Interviewer: A phenylalanine on one of the target's strands meets the nanobody's CDR3 loop. The target is a DUF3006 domain-containing protein from Oceanobacillus iheyensis.

Its sequence: MKGIIDRFEKDFAVILVEEQQKEYVLQKSNLPTGCTINSVVQIDERNGQLHVTLDYQQKKQLQDKATALRKALLNKKNPSKLKRKK

The starting nanobody: QVQLVESGGGLVQAGGSLKVSCAASGRTFSSLSMAWFRQAPGKEREFVSGINSSGSTEYADSVKGRFTISRDNTKNTVSLQMDSLKPEDTAVYYCAATERYLVRLSPAELYDYWGQGTQVTVSS

Predicted starting complex, target first:
Amino acid sequence: MKGIIDRFEKDFAVILVEEQQKEYVLQKSNLPTGCTINSVVQIDERNGQLHVTLDYQQKKQLQDKATALRKALLNKKNPSKLKRKK
Amino acid sequence: QVQLVESGGGLVQAGGSLKVSCAASGRTFSSLSMAWFRQAPGKEREFVSGINSSGSTEYADSVKGRFTISRDNTKNTVSLQMDSLKPEDTAVYYCAATERYLVRLSPAELYDYWGQGTQVTVSS
């Protein structure tokens, strides 16, 4: 499955996976060399372990989906009565 | 929003067994990463065991072979079976959860939702 690196938090990377509408959190040390914010990655889960590789394919489409997902996840943490639904 | 309620704590003799359970409210239970932490008086909160949405588990070294974490998606519960209990297992046991997929389950800062805790006391 494909993801995009959204941000780094301390020792962790947060990867957005649009297919699952989910954030994946893993250690920065488990990322391949050259990963930065907005890098596109392929994620393979085998026996409870994630294998992450860089993917240079259609980056723009996945970045657009990641932008929409970031917005959706922020709404889940901040119920609408506290945010700009006006 | 996820609400977590622990149950099953109590007093047990050393060498005995106890099962604690965590009930989660909400329709996202099967997608949660969940864990048990514990805190004894005067000590820092420590990781005990965790289970992610794929069913992958992690245990602290101090409890491996004695504790078993499991999840029941039909009852929306995560349970910790504690066998061969020792006085040093005495603590308040907290259930924690996040909607994120966690590879490492042990860092407490990764969890967004916390229960109120259940007391486990192991007498000599």

How should I read the results?

Designer: Structures and binding effects alike are computed, not measured. Numbering is sequential along each chain, not by an antibody scheme. Each step mutates the template, meaning the best nanobody so far.

Interviewer: We begin with p.Ser53Glu + p.Pro107Ala. Ser53 grazes target Lys22, and Pro107 rests on target Phe12.

Designer: Computed binding goes up, and this becomes the template. Glu53 forms a salt bridge with Lys22, while Ala107 stays on Phe12. The charge pair is a plausible cause, though neither mutation is isolated.

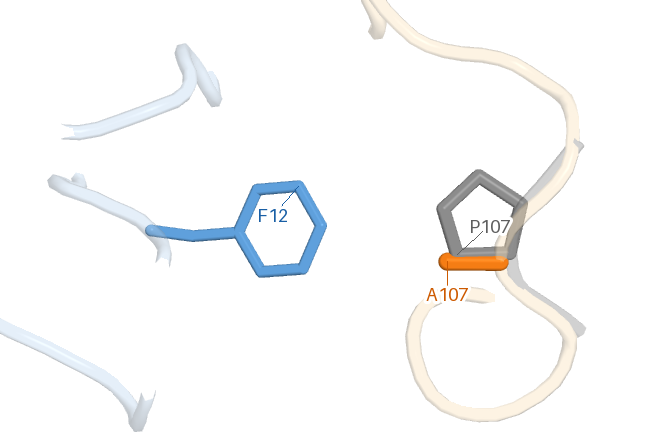
Mutation p.Pro107Ala beside Phe12, with the old side chain gray, the new orange and target residues blue. Here and below, any dashes link polar atoms that lie close in one sampled model; the discussion ignores those that don't recur across predictions.

Interviewer: What about p.Arg100Leu? The arginine pairs with target Glu9, lies against Glu23 and Val25, and sits near the like-charged Arg7.

Designer: Computed binding goes down sharply, and no reliable pose emerges. Leucine cannot replace the salt bridge, which probably matters.

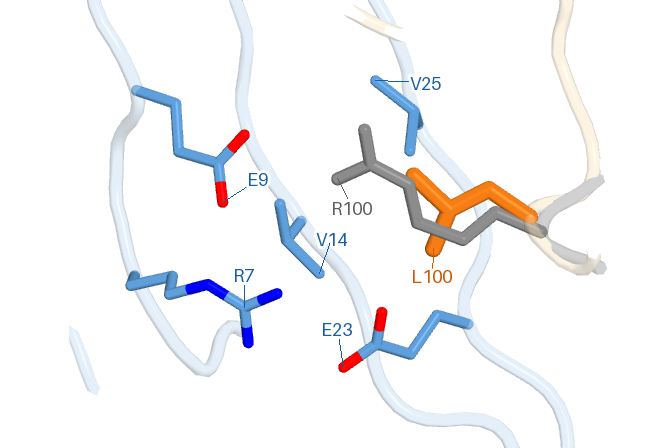
Mutation p.Arg100Leu overlaid on the template's pose, near target Arg7, Glu9 and Val25.

Interviewer: In p.Ser31Arg + p.Leu110Arg, the serine's backbone bonds to target Lys22, and the leucine covers target Phe12 and Val25. What happens?

Designer: There is a large fall in computed binding. Arg31 bonds to target Gln20's backbone but brings positive charge near Lys22. Arg110 pairs with target Glu9 and leaves Val25. Repulsion or lost hydrophobic packing may outweigh the new bonds.

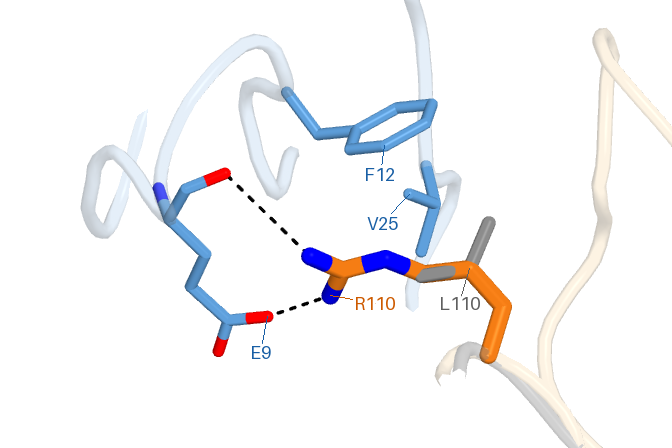
Mutation p.Leu110Arg in the new pose, with target Glu9, Phe12 and Val25.

Interviewer: And p.Tyr101Leu + p.Leu110Ile? Besides that same leucine, it replaces a tyrosine that lies against target Lys22 and Tyr24 and pairs backbones with Glu23 and Val25.

Designer: Computed binding drops steeply, with no dependable pose. Losing the aromatic ring may be responsible, but isoleucine could contribute.

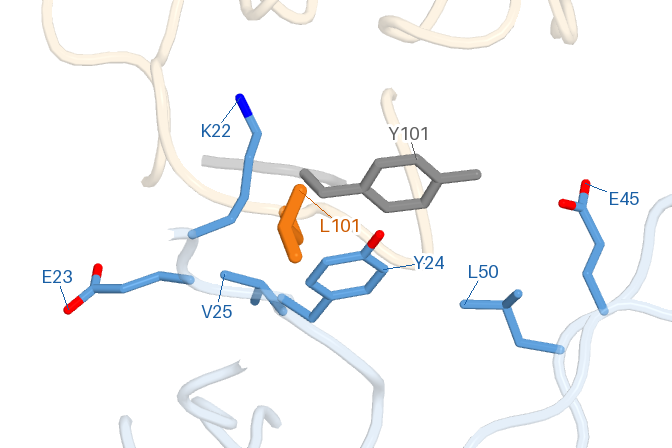
Mutation p.Tyr101Leu overlaid on the template's pose, near target Lys22 and Tyr24.

Interviewer: How does p.Arg100Asn fare, replacing target Glu9's partner?

Designer: Computed binding goes far down, and the pose is uncertain. Polarity alone apparently cannot substitute for arginine's reach and charge.

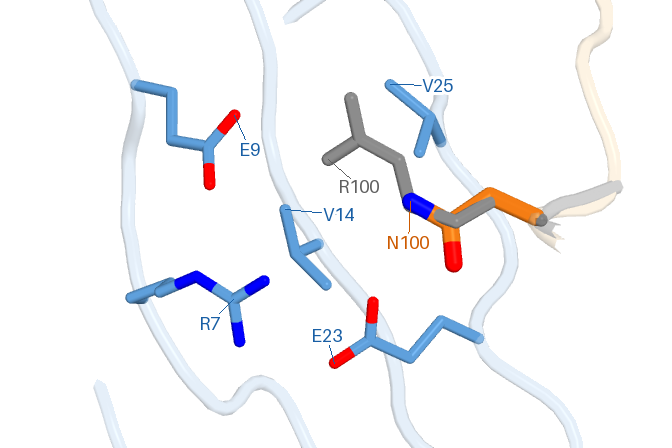
Mutation p.Arg100Asn overlaid on the template's pose, near target Glu9 and Val25.

Interviewer: Take p.Ser31Gln + p.Glu109Gln. Ser31 bonds to target Lys22, and Glu109 skims target Phe12.

Designer: Computed binding holds about level, so the template stays. Both contacts persist, probably because one uses the backbone and the other is marginal.

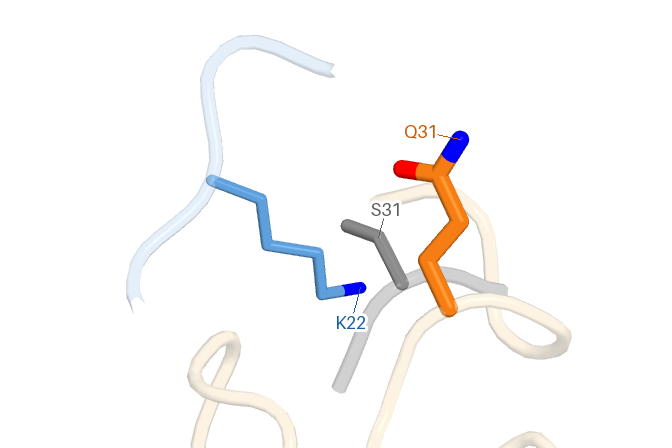
Mutation p.Ser31Gln beside target Lys22.

Interviewer: Then p.Tyr101Asn + p.Leu102Pro changes the tyrosine along the target strand and a leucine resting on target Val25.

Designer: Down goes computed binding. The pose shifts: Asn101 keeps the backbone pairing with Val25, Pro102 makes only glancing contact, and binder Ala107 moves from target Phe12 to Gln27. Ring loss and proline's constrained backbone could each disturb the loop.

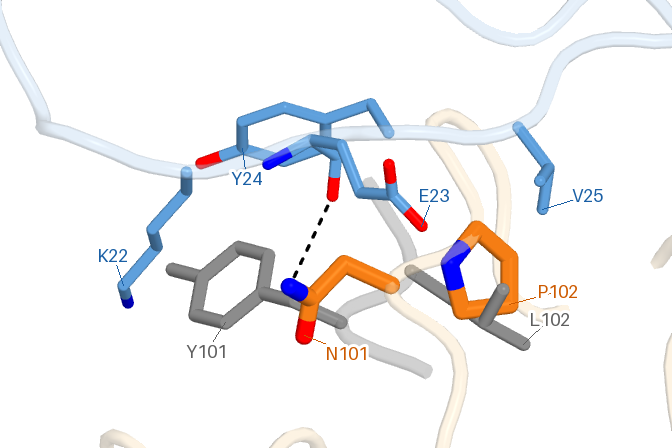
Mutations p.Tyr101Asn + p.Leu102Pro in the new pose, with target Glu23, Tyr24 and Val25.

Interviewer: What of p.Ser56Thr + p.Leu102Val? The serine brushes target Gly48, and the leucine sits on Val25.

Designer: Computed binding hardly moves, and neither is kept. Thr56 only skims the target, and Val102 loosens its contact with Val25, suggesting that leucine's packing there is dispensable.

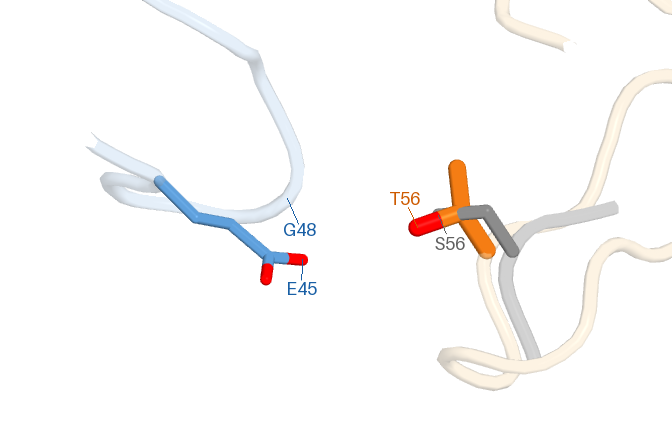
Mutation p.Ser56Thr near target Glu45 and Gly48.

Interviewer: And p.Ser31Thr alone, at the backbone bond to target Lys22?

Designer: Computed binding is essentially unchanged, so serine stays. The bond survives, as expected for a backbone contact.

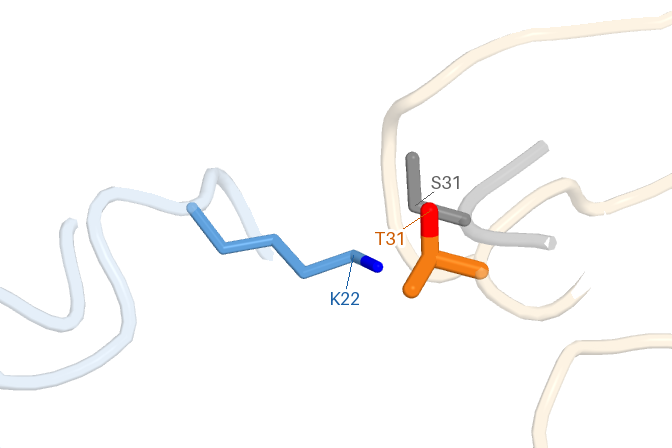
Mutation p.Ser31Thr beside target Lys22.

Interviewer: What does p.Tyr101Asp do, replacing the ring against target Lys22 and Tyr24?

Designer: It sends computed binding far down, leaving no trustworthy pose. A short, charged side chain is probably a poor substitute for broad aromatic packing.

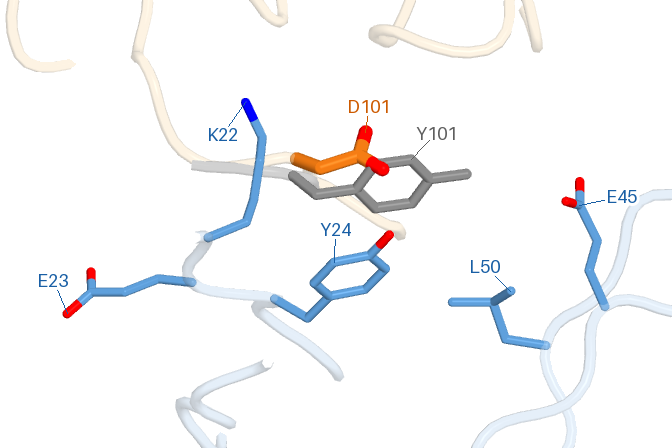
Mutation p.Tyr101Asp overlaid on the template's pose, near target Lys22, Tyr24 and Glu45.

Interviewer: And p.Tyr101Val, with a hydrophobic residue facing those same neighbours?

Designer: Computed binding again falls a long way. Valine retains the backbone pairing and touches target Tyr24, but binder Ser31 and Glu53 lose their bonds to Lys22. The ring may help organize the surrounding contacts.

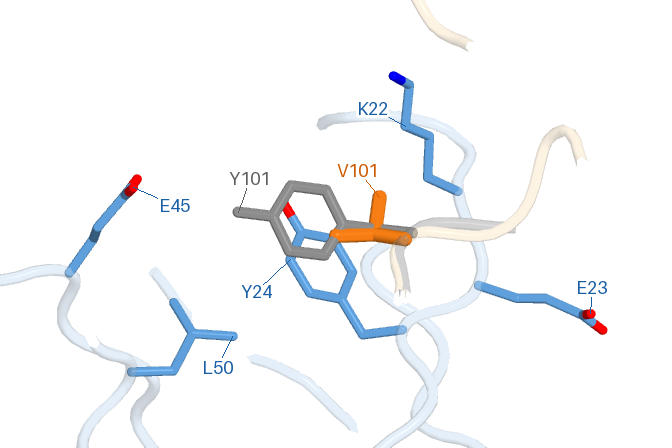
Mutation p.Tyr101Val with target Lys22, Glu23 and Tyr24.

Interviewer: The step p.Tyr101Glu + p.Leu102Ala replaces side chains lying on target Tyr24 and Val25.

Designer: Computed binding goes down heavily, without a credible pose. Given the single substitutions, losing tyrosine could be explanation enough.

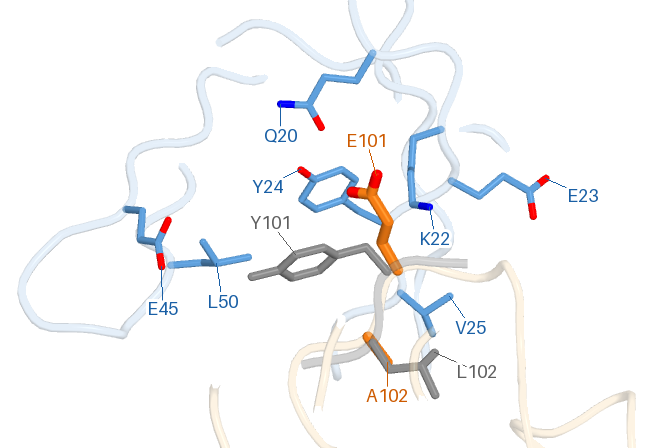
Mutations p.Tyr101Glu + p.Leu102Ala overlaid on the template's pose, near target Tyr24 and Val25.

Interviewer: How about p.Ser54Gly + p.Glu99Arg? Ser54 now just grazes target Glu45, and Glu99's backbone bonds to target Lys22.

Designer: Computed binding goes up, and both join the template. Arg99 keeps that bond. Binder Gly54 and Asn52 hydrogen-bond to target Gly48's backbone, and Tyr101 settles against Gly48 too. Glycine may let CDR2 approach this loop, though the charge reversal could also contribute.

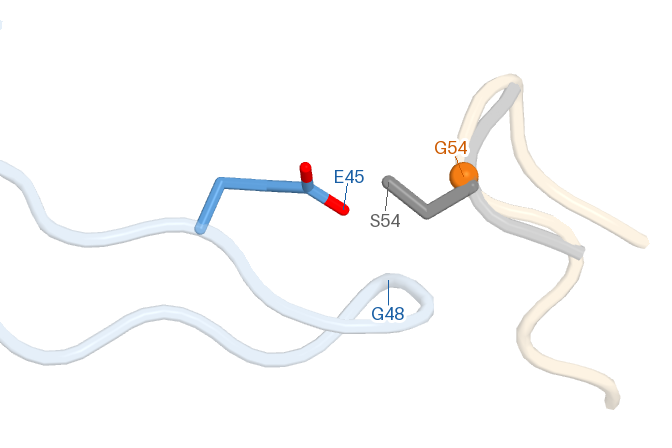
Mutation p.Ser54Gly in the new pose, with target Glu45 and Gly48.

Interviewer: Consider p.Ser56Leu + p.Arg100Asn. Ser56 now touches target Gly48 and bonds to Gln49, while Arg100 still pairs with target Glu9.

Designer: This takes computed binding down. Leu56 lies against Gly48 and Gln49. Asn100 touches target Val25 but lacks the salt bridge, the likelier cause given asparagine's earlier result.

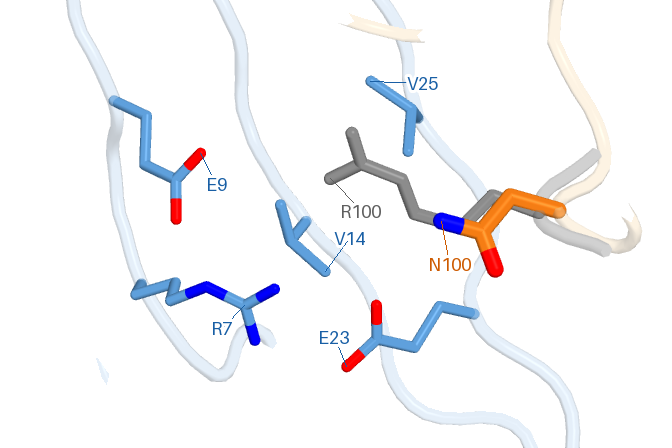
Mutation p.Arg100Asn with target Arg7, Glu9 and Val25.

Interviewer: What about p.Glu53Asp + p.Leu110Tyr? Glu53 pairs with target Lys22, and Leu110 covers target Phe12 and Val25.

Designer: Computed binding declines. Asp53 keeps the salt bridge, and Tyr110 keeps the packing while bonding to target Glu9, yet CDR2 loses contacts with Gly48. Either the shorter acid or the bulkier ring might pull it away.

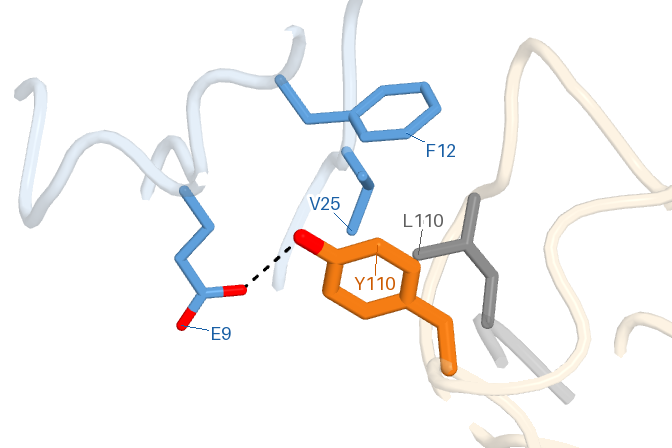
Mutation p.Leu110Tyr with target Glu9, Phe12 and Val25.

Interviewer: And p.Arg100Lys + p.Tyr101Met? The arginine pairs with target Glu9. The tyrosine now nestles among target Tyr24, Gly48 and Leu50 and bonds to Glu45.

Designer: Computed binding plunges, and no pose is convincing. Keeping positive charge and hydrophobicity seems insufficient, though the mutations' effects cannot be separated.

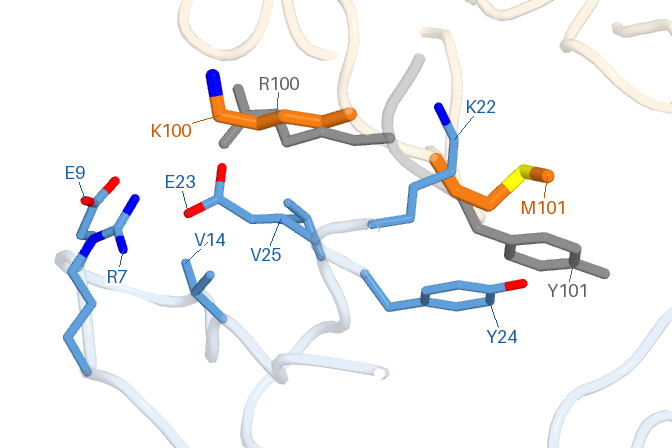
Mutations p.Arg100Lys + p.Tyr101Met with target Glu9, Tyr24 and Val25.

Interviewer: How does p.Tyr101Arg do in that same niche beside target Glu45?

Designer: Computed binding goes down by a wide margin, with no settled pose. Despite the nearby acid, a flexible cation apparently cannot replace the ring and its hydroxyl.

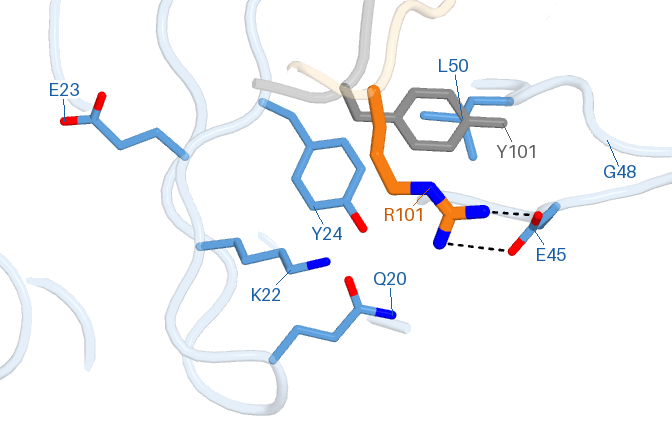
Mutation p.Tyr101Arg with target Tyr24, Glu45 and Leu50.

Interviewer: And p.Ser56Leu alone, where serine touches target Gly48 and bonds to Gln49?

Designer: Computed binding goes up, and the mutation is kept. Leucine lies against both residues, which may outweigh the lost hydrogen bond and binder Val103's lost contacts with target Val25 and Leu26. This also points to Asn100 as the liability in the earlier pair.

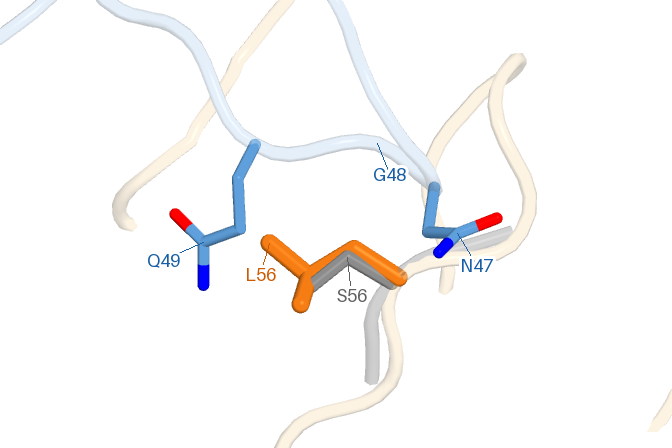
Mutation p.Ser56Leu with target Asn47, Gly48 and Gln49.

Interviewer: Which design is best overall?

Designer: The one carrying p.Ser53Glu + p.Ser54Gly + p.Ser56Leu + p.Glu99Arg + p.Pro107Ala. Its computed binding is far above the start's, and its interface is confidently predicted.

Its sequence: QVQLVESGGGLVQAGGSLKVSCAASGRTFSSLSMAWFRQAPGKEREFVSGINEGGLTEYADSVKGRFTISRDNTKNTVSLQMDSLKPEDTAVYYCAATRRYLVRLSAAELYDYWGQGTQVTVSS

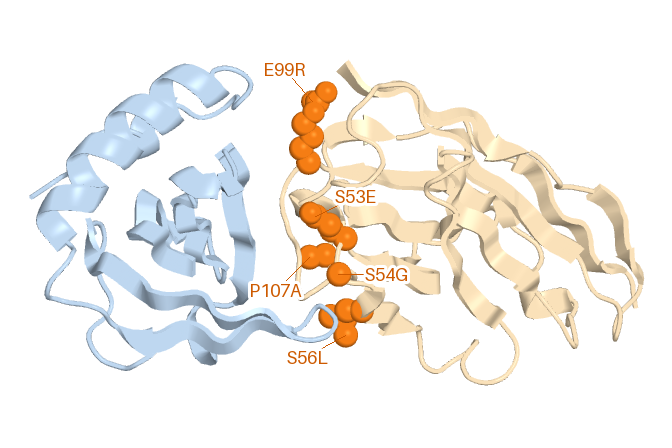
The final complex, with the target pale blue, the binder pale orange and side chains that differ from the start as orange spheres.

Interviewer: So what does this target want from a binder?

Designer: The predictions favor a CDR3 anchored by Tyr101, its backbone paired with target Glu23 and Val25, its ring against Tyr24 and Leu50, and its hydroxyl available to Glu45. Beside it they favor Arg100, long and positive, reaching target Glu9. Leucine at binder position 110 appears to suit target Phe12 and Val25, though it is never changed alone.

In CDR2, they favor glutamate at 53 opposite target Lys22, probably glycine at 54, and leucine at 56 against the target's Gly48 and Gln49. Binder positions 31, 102 and 109 tolerate mild changes.

They argue against replacing Tyr101 or Arg100 and, less certainly, against arginine at 31 or 110 and proline at 102. An added polar bond need not raise predicted binding when existing packing is lost along the way.